Mutating a minibinder against a DUF2007 protein

The target is a DUF2007 domain-containing protein from Flavobacteriaceae.

Target sequence: MIDSEKYTKIYSGTQVTVILLKGLLEEAYIPYIEKNEQNSGVIAGFVGGTESTIALSVLGRDLDKAKGIVAEYENGIAKN

Starting binder: SERIRRLFGRQIRRFIRAYFRQLLEIIETYAERRAEGHDEEEVERRFRRKLRHLLQQFFEDFFQLVLLLRRFALRREEREEEEEEEEEEREFRQ

Computed backbone of the complex, before any changes:
Amino acid sequence: MIDSEKYTKIYSGTQVTVILLKGLLEEAYIPYIEKNEQNSGVIAGFVGGTESTIALSVLGRDLDKAKGIVAEYENGIAKN
Amino acid sequence: SERIRRLFGRQIRRFIRAYFRQLLEIIETYAERRAEGHDEEEVERRFRRKLRHLLQQFFEDFFQLVLLLRRFALRREEREEEEEEEEEEREFRQ
Repeated sequence: MIDSEKYTKIYSGTQVTVILLKGLLEEAYIPYIEKNEQNSGVIAGFVGGTESTIALSVLGRDLDKAKGIVAEYENGIAKN
Repeated sequence: SERIRRLFGRQIRRFIRAYFRQLLEIIETYAERRAEGHDEEEVERRFRRKLRHLLQQFFEDFFQLVLLLRRFALRREEREEEEEEEEEEREFRQ
């Protein structure tokens, strides 16, 4: 039921941390929505800066798979 | 692994293209304002300011991207080594 599914946020980060995760989701054929949670300073087609916060959301049907990808990704970038 | 390296290469190129696209937009804006007869000193000053900000932003982001990629790759190698050790232990016990 496509009309019963909603987008759920799975990750929030900077443009730098988000760019790799977007690639991982795309390789898994998971569609996602990217949303800049701040409205100022955005140049068309690109959200720059370490101060920006970007949210990624997926449909509920992809939620479990996407959360697994995010968990693996976050484990892979954890600071020591 | 080779799949992760291909992903990294693709995302790095995507990152660079996004900044190059912004550069082209800055150049186009500069040319348009010159053609429209805006104050030449103001147009030049805005152009230089935008270029400076773009360059600063690019290097800050690129440096962080390189650090992130290294961290991700190293952690993956650590997990692969841990999985190999666990598999060897299971085979030894059987």

All structures and binding effects here are computed, not measured.

Do L7H, Q11I and R75H improve, impair or maintain predicted binding? On the binder's first helix, L7 touches target G23 and L24, and Q11 hydrogen-bonds to the target's I19 backbone. On its second, R75 meets target G76.

Result: They likely impair it greatly. The binder cannot be placed reliably, leaving the cause open.

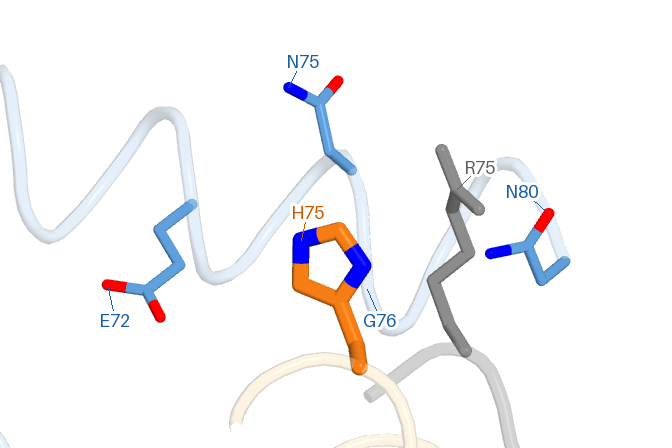
R75H near target E72, N75 and G76, with the old side chain gray, the new one orange and the target's residues blue. Only one of the repeated predictions is pictured each time, with dashes for its possible hydrogen bonds; a bond that most other predictions lack is treated as absent in the text.

Can A18M with D61M out-bind the parent, still the starting design, in prediction? A18 has no lasting contact, while D61 rests against target V16.

Result: No, it roughly ties, and the parent stays. Both methionines reach target Q15, and M61 also meets V16 and G49, without evident benefit.

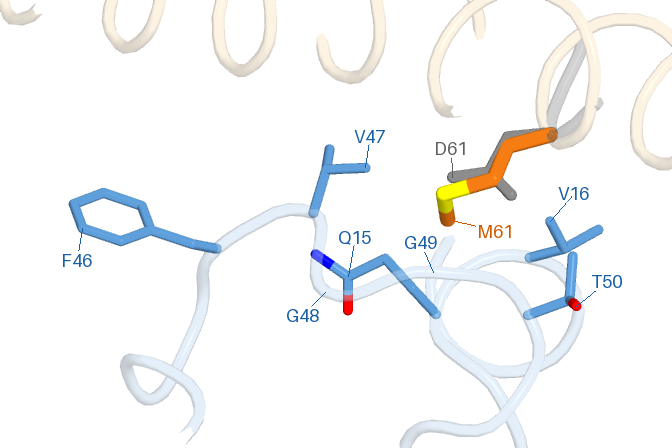
D61M near target Q15, V16 and G49.

What happens to predicted binding with L65W and R75T? L65, on the second helix, leans on target V16, and R75 on target G76.

Result: It decreases, and the placement becomes uncertain. Tryptophan may be too bulky here, though losing the arginine could also matter.

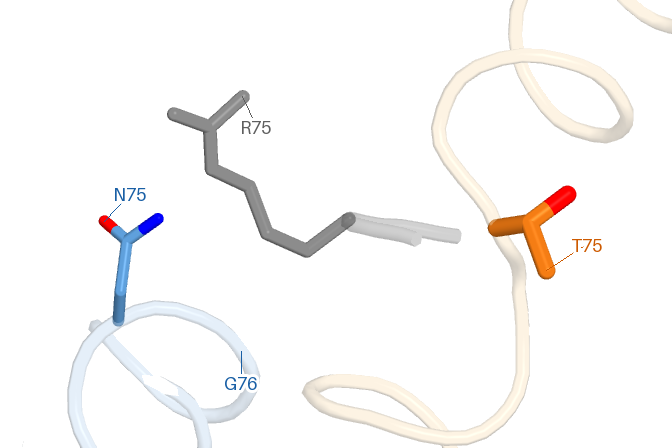
R75T, overlaid on the parent's pose, near target N75 and G76.

Are L65I, R71I and R79Q expected to increase affinity? L65 contacts target V16, R71 lies against target I77 and A78, and R79 only grazes target E72 and N75.

Result: No, a large decrease is expected. With no dependable arrangement to inspect, no single mutation can be blamed.

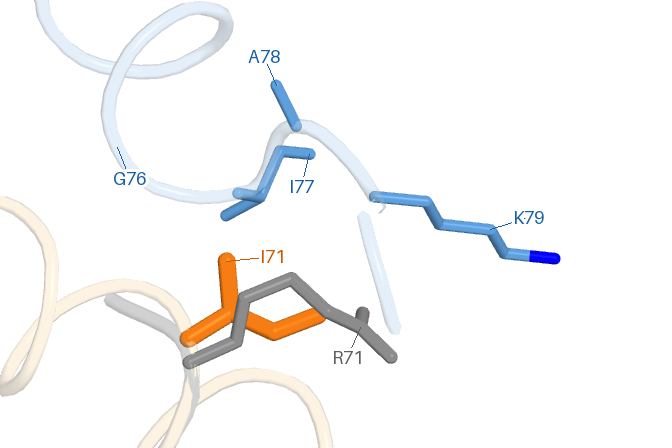
R71I, overlaid on the parent's pose, near target I77 and A78.

Up, down or flat: predicted binding after Q11F and R75Y? Q11 sits against target I19, L20 and G23, and R75 against target G76.

Result: Far down, with no trustworthy complex. Aromatic rings may crowd these spots, where the partners come close to the target's backbone.

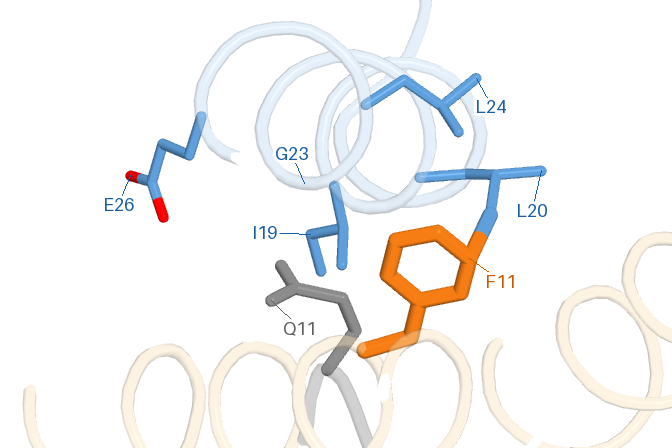
Q11F near target I19, L20 and G23.

Do L7H and R10T improve, impair or maintain predicted binding? L7 covers target G23 and L24, while R10 hydrogen-bonds to the target's G23 backbone and forms a salt bridge with its E27.

Result: They likely impair it greatly, and the binder's position is unresolved. Histidine is more polar than leucine, and threonine cannot form that salt bridge, so either could contribute.

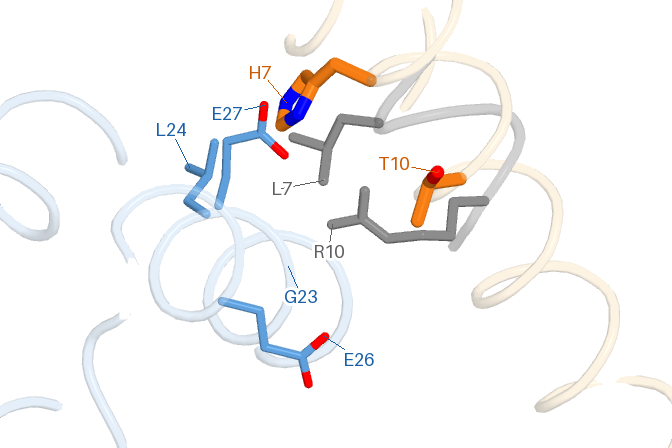
L7H and R10T near target G23, L24 and E27.

Can R71Y with R79Q out-bind the parent in prediction? R71 contacts target I77 and A78, and R79 brushes target E72 and N75.

Result: No, it falls far short and finds no reliable placement. Removing positive charge may hurt near the target's acidic E72.

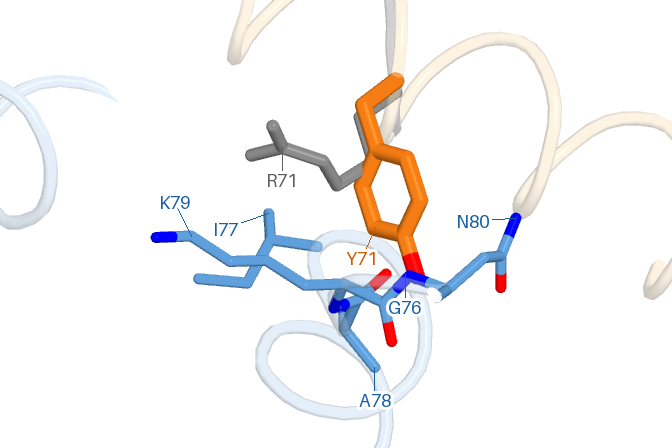
R71Y, overlaid on the parent's pose, near target I77, A78 and N80.

What happens to predicted binding with Q22Y and F72L? Q22, on the first helix, has no persistent partner. F72, on the second, lies against target Y73, G76 and I77.

Result: It increases, and this becomes the parent. Y22 hydrogen-bonds to target Q15 and meets F46, while L72 nestles against target L24 and I77. Binder R71 gains a bond to the target's A78 backbone, though some first-helix contacts go. Tyrosine's reach or leucine's fit could explain the gain.

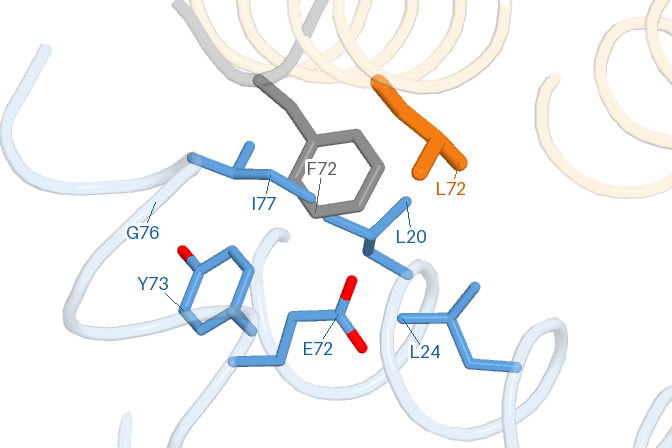
F72L near target L24, Y73 and I77.

Are R71K, L72I and R75A expected to increase affinity? R71 now hydrogen-bonds to the backbone of target I77, A78 and N80, L72 contacts target L24 and I77, and R75 pairs with target E72.

Result: No, a large decrease is expected. K71 merely touches target N80, I72 shifts to target Y73, and A75 loses the salt bridge. The arginines' polar links were probably valuable.

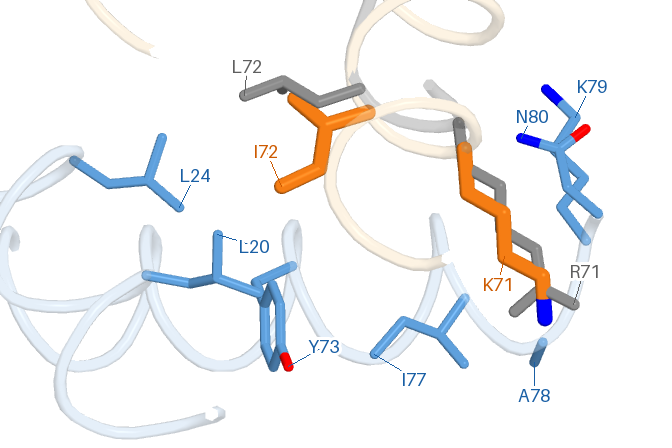
R71K and L72I near target Y73, I77 and N80.

Up, down or flat: predicted binding after R14W and L72I? R14 lies along target I19 and the like-charged K22, and forms a salt bridge with target E26. L72 meets target L24 and I77.

Result: Far down, with an uncertain pose. Tryptophan cannot keep the salt bridge, and isoleucine's branching near the backbone may fit poorly.

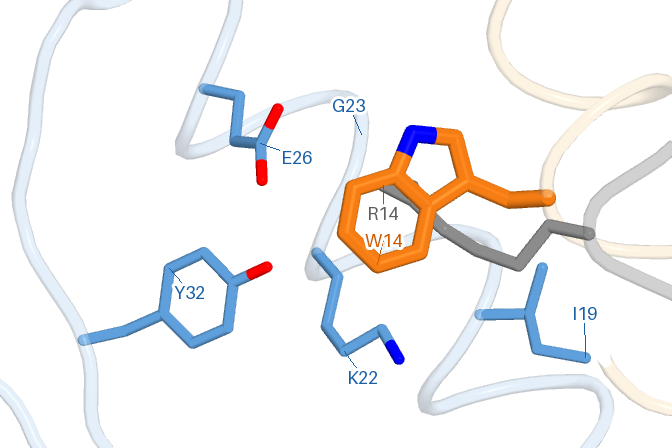
R14W near target I19, K22 and E26.

Do R10G and L65Y improve, impair or maintain predicted binding? R10 now only skims target E26 and E27, while L65 touches target V16.

Result: They likely impair it greatly. G10 has no lasting contact, and Y65 spreads over target V16, I19 and L20. Glycine may weaken the first helix, or the ring may displace it, since binder L7 and Q11 lose contacts.

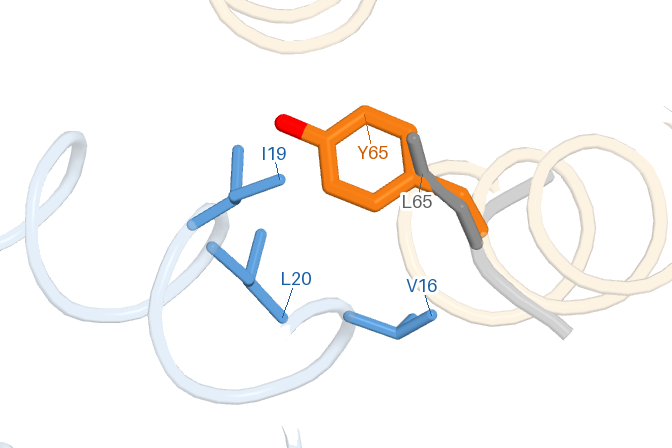
L65Y near target V16, I19 and L20.

Can the L7V, L54M and R79W variant out-bind the parent in prediction? L7 touches target G23, L54 meets the target's loop residue F46, and R79 pairs with target E72.

Result: No, it falls far short, without a credible placement. Valine's shorter reach and the loss of arginine's charge are both plausible causes.

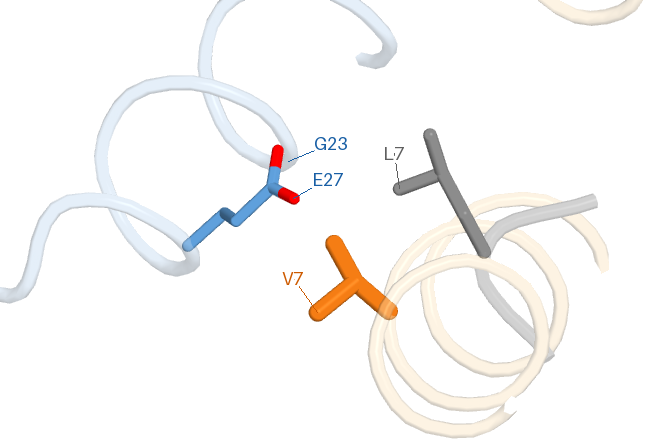
L7V near target G23 and E27.

What happens to predicted binding with L7F and Q64E? L7 rests on target G23, and Q64, on the second helix, on target V16.

Result: It increases, and both mutations carry forward. F7 spans target G23 and E27, while E64 still touches V16. A flat ring may suit the surface that glycine leaves open, though its effect is not isolated.

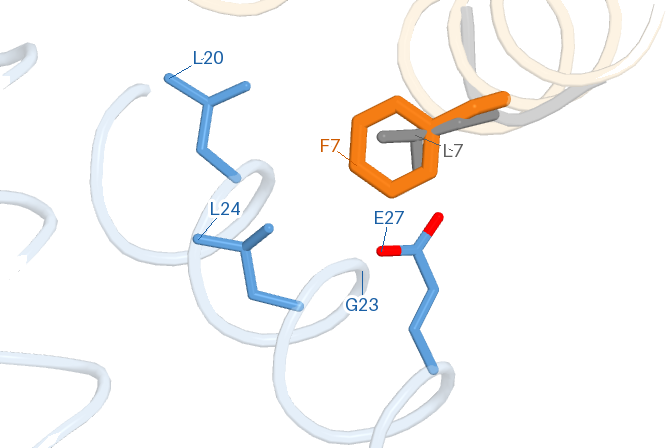
L7F near target G23, L24 and E27.

Are Q57I and D61E expected to increase affinity? On the second helix, Q57 contacts target F46 and D61 contacts target V16.

Result: No, a decrease is expected. I57 touches target G49 instead, and E61 keeps V16. Binder R14 loses a hydrogen bond to target Y32 and binder A18 leaves target Q15, suggesting a less favorable seating.

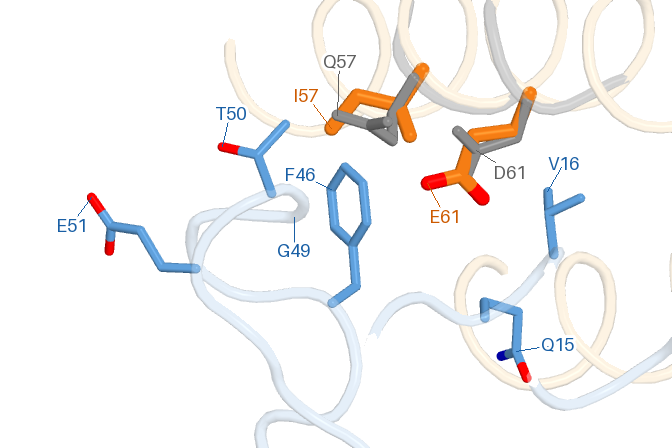
Q57I and D61E near target V16, F46 and G49.

Up, down or flat: predicted binding after K50E, L65A and L69I? K50 grazes target A44, L65 covers target V16 and L20, and L69 also meets that L20.

Result: Far down. The binder shifts, E50 has no steady partner, and A65 hardly reaches target V16, although I69 retains L20. Alanine probably leaves this hydrophobic patch underfilled.

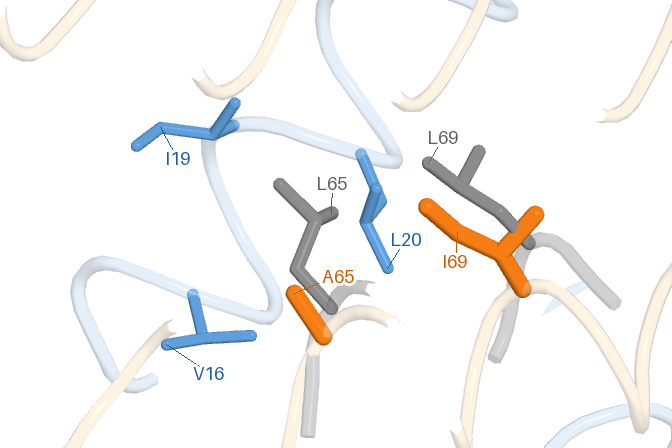
L65A and L69I near target V16, I19 and L20.

Do E64Y and R71T improve, impair or maintain predicted binding? E64 touches target V16, while R71 hydrogen-bonds to the target's I77 backbone and contacts its N80.

Result: They likely impair it. Y64 keeps V16 and T71 still touches I77, but the hydrogen bond goes, perhaps because threonine is too short. Binder L65 and L69 also lose target L20.

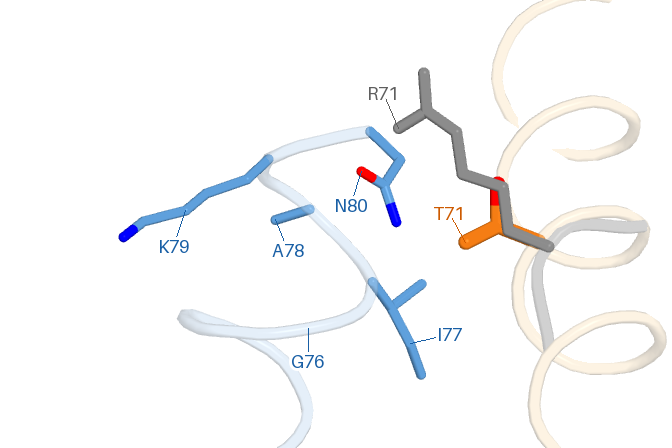
R71T near target I77, A78 and N80.

Can the Q11S, L74R and E78R variant out-bind the parent in prediction? Q11 by now only brushes target I19 and G23. L74 and E78, on the second helix, have no stable target partners.

Result: Yes, it can, and it becomes the parent. S11 grazes target I19 and L20, and neither arginine makes lasting contact. Elsewhere, binder F7 gains target L24, R10 pairs with target E26, and R75 bonds to the target's G76 backbone. Serine may let the helices settle together, or added positive charge may complement the target's glutamates.

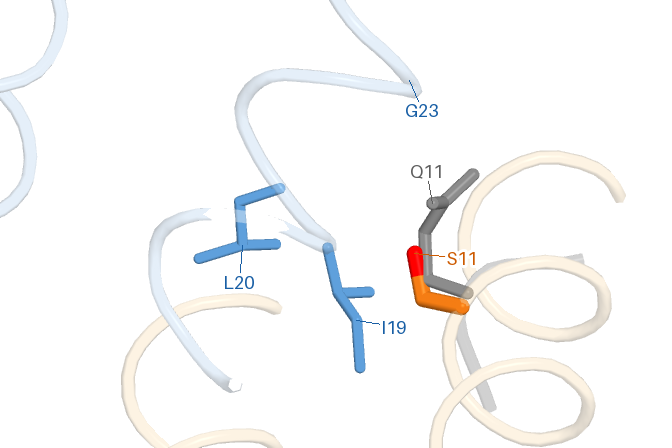
Q11S near target I19, L20 and G23.

What happens to predicted binding with I26L and K50A? I26, on the first helix, has no regular contact, and K50 touches target A44.

Result: It stays about level, so the parent remains. L26 reaches target I43 and F46, and A50 meets that F46 too. Binder R10, R71 and R75 lose polar links, which may cancel those gains.

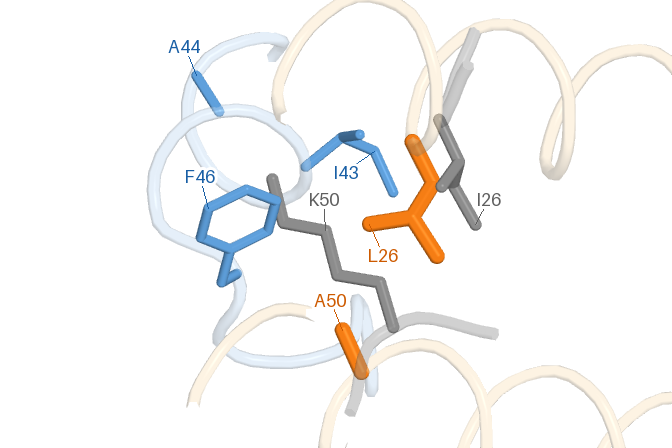
I26L and K50A near target I43, A44 and F46.

Are F15E and L72A expected to increase affinity? F15, on the first helix, lies against target I19, and L72 against target I77.

Result: No, a large decrease is expected, and the binder has no dependable placement. A charge beside one isoleucine and a gap beside the other would both plausibly hurt.

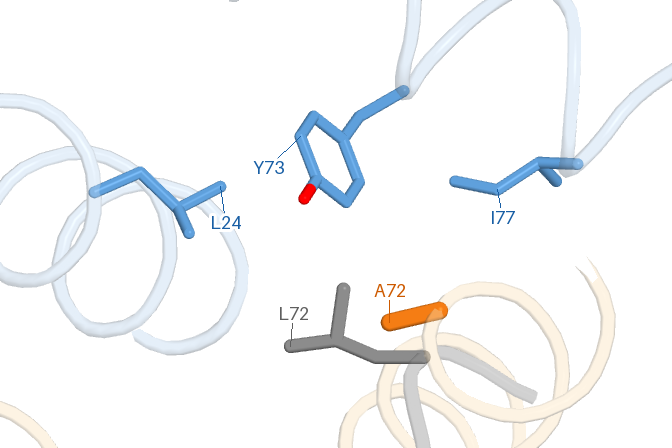
L72A near target L24, Y73 and I77.

The best design comes from the Q11S step and carries L7F, Q11S, Q22Y, Q64E, F72L, L74R and E78R. Its modelled interface is confident, and it is predicted to bind far better than the start.

Final binder: SERIRRFFGRSIRRFIRAYFRYLLEIIETYAERRAEGHDEEEVERRFRRKLRHLLQQFFEDFFELVLLLRRLARRRERREEEEEEEEEEREFRQ

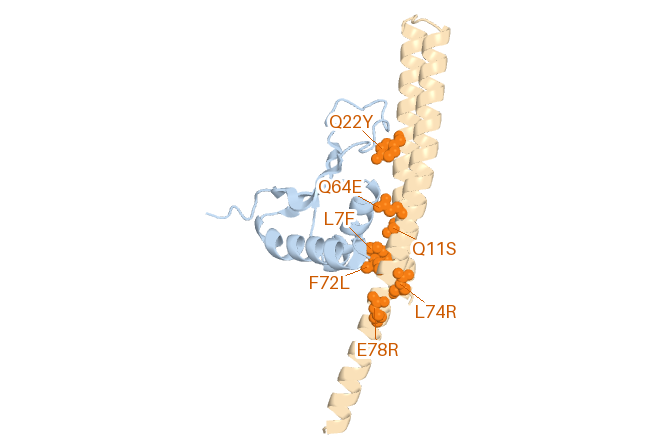
The final complex, with the target pale blue, the binder pale orange and side chains that differ from the start as orange spheres.

Every step combines mutations, so what this target wants is inferred. The predictions favor a hydrophobic center, with binder L65, L68, L69 and L72 covering target V16, L20 and I77, and binder F15 against target I19. They also favor phenylalanine at binder position 7 over target G23 and L24, a small residue at 11, and tyrosine at 22 reaching target Q15 and F46.

Around that center they favor arginines: binder R10 and R14 for target E26, R76 for target E27, R79 for target E72, and R71 and R75 for the backbone at the end of the target's last helix. They argue against replacing R71 or R75, resizing L65, putting isoleucine or alanine at binder position 72, or adding bulky hydrophobic groups at 11. Extra contacts alone do not ensure better predicted binding.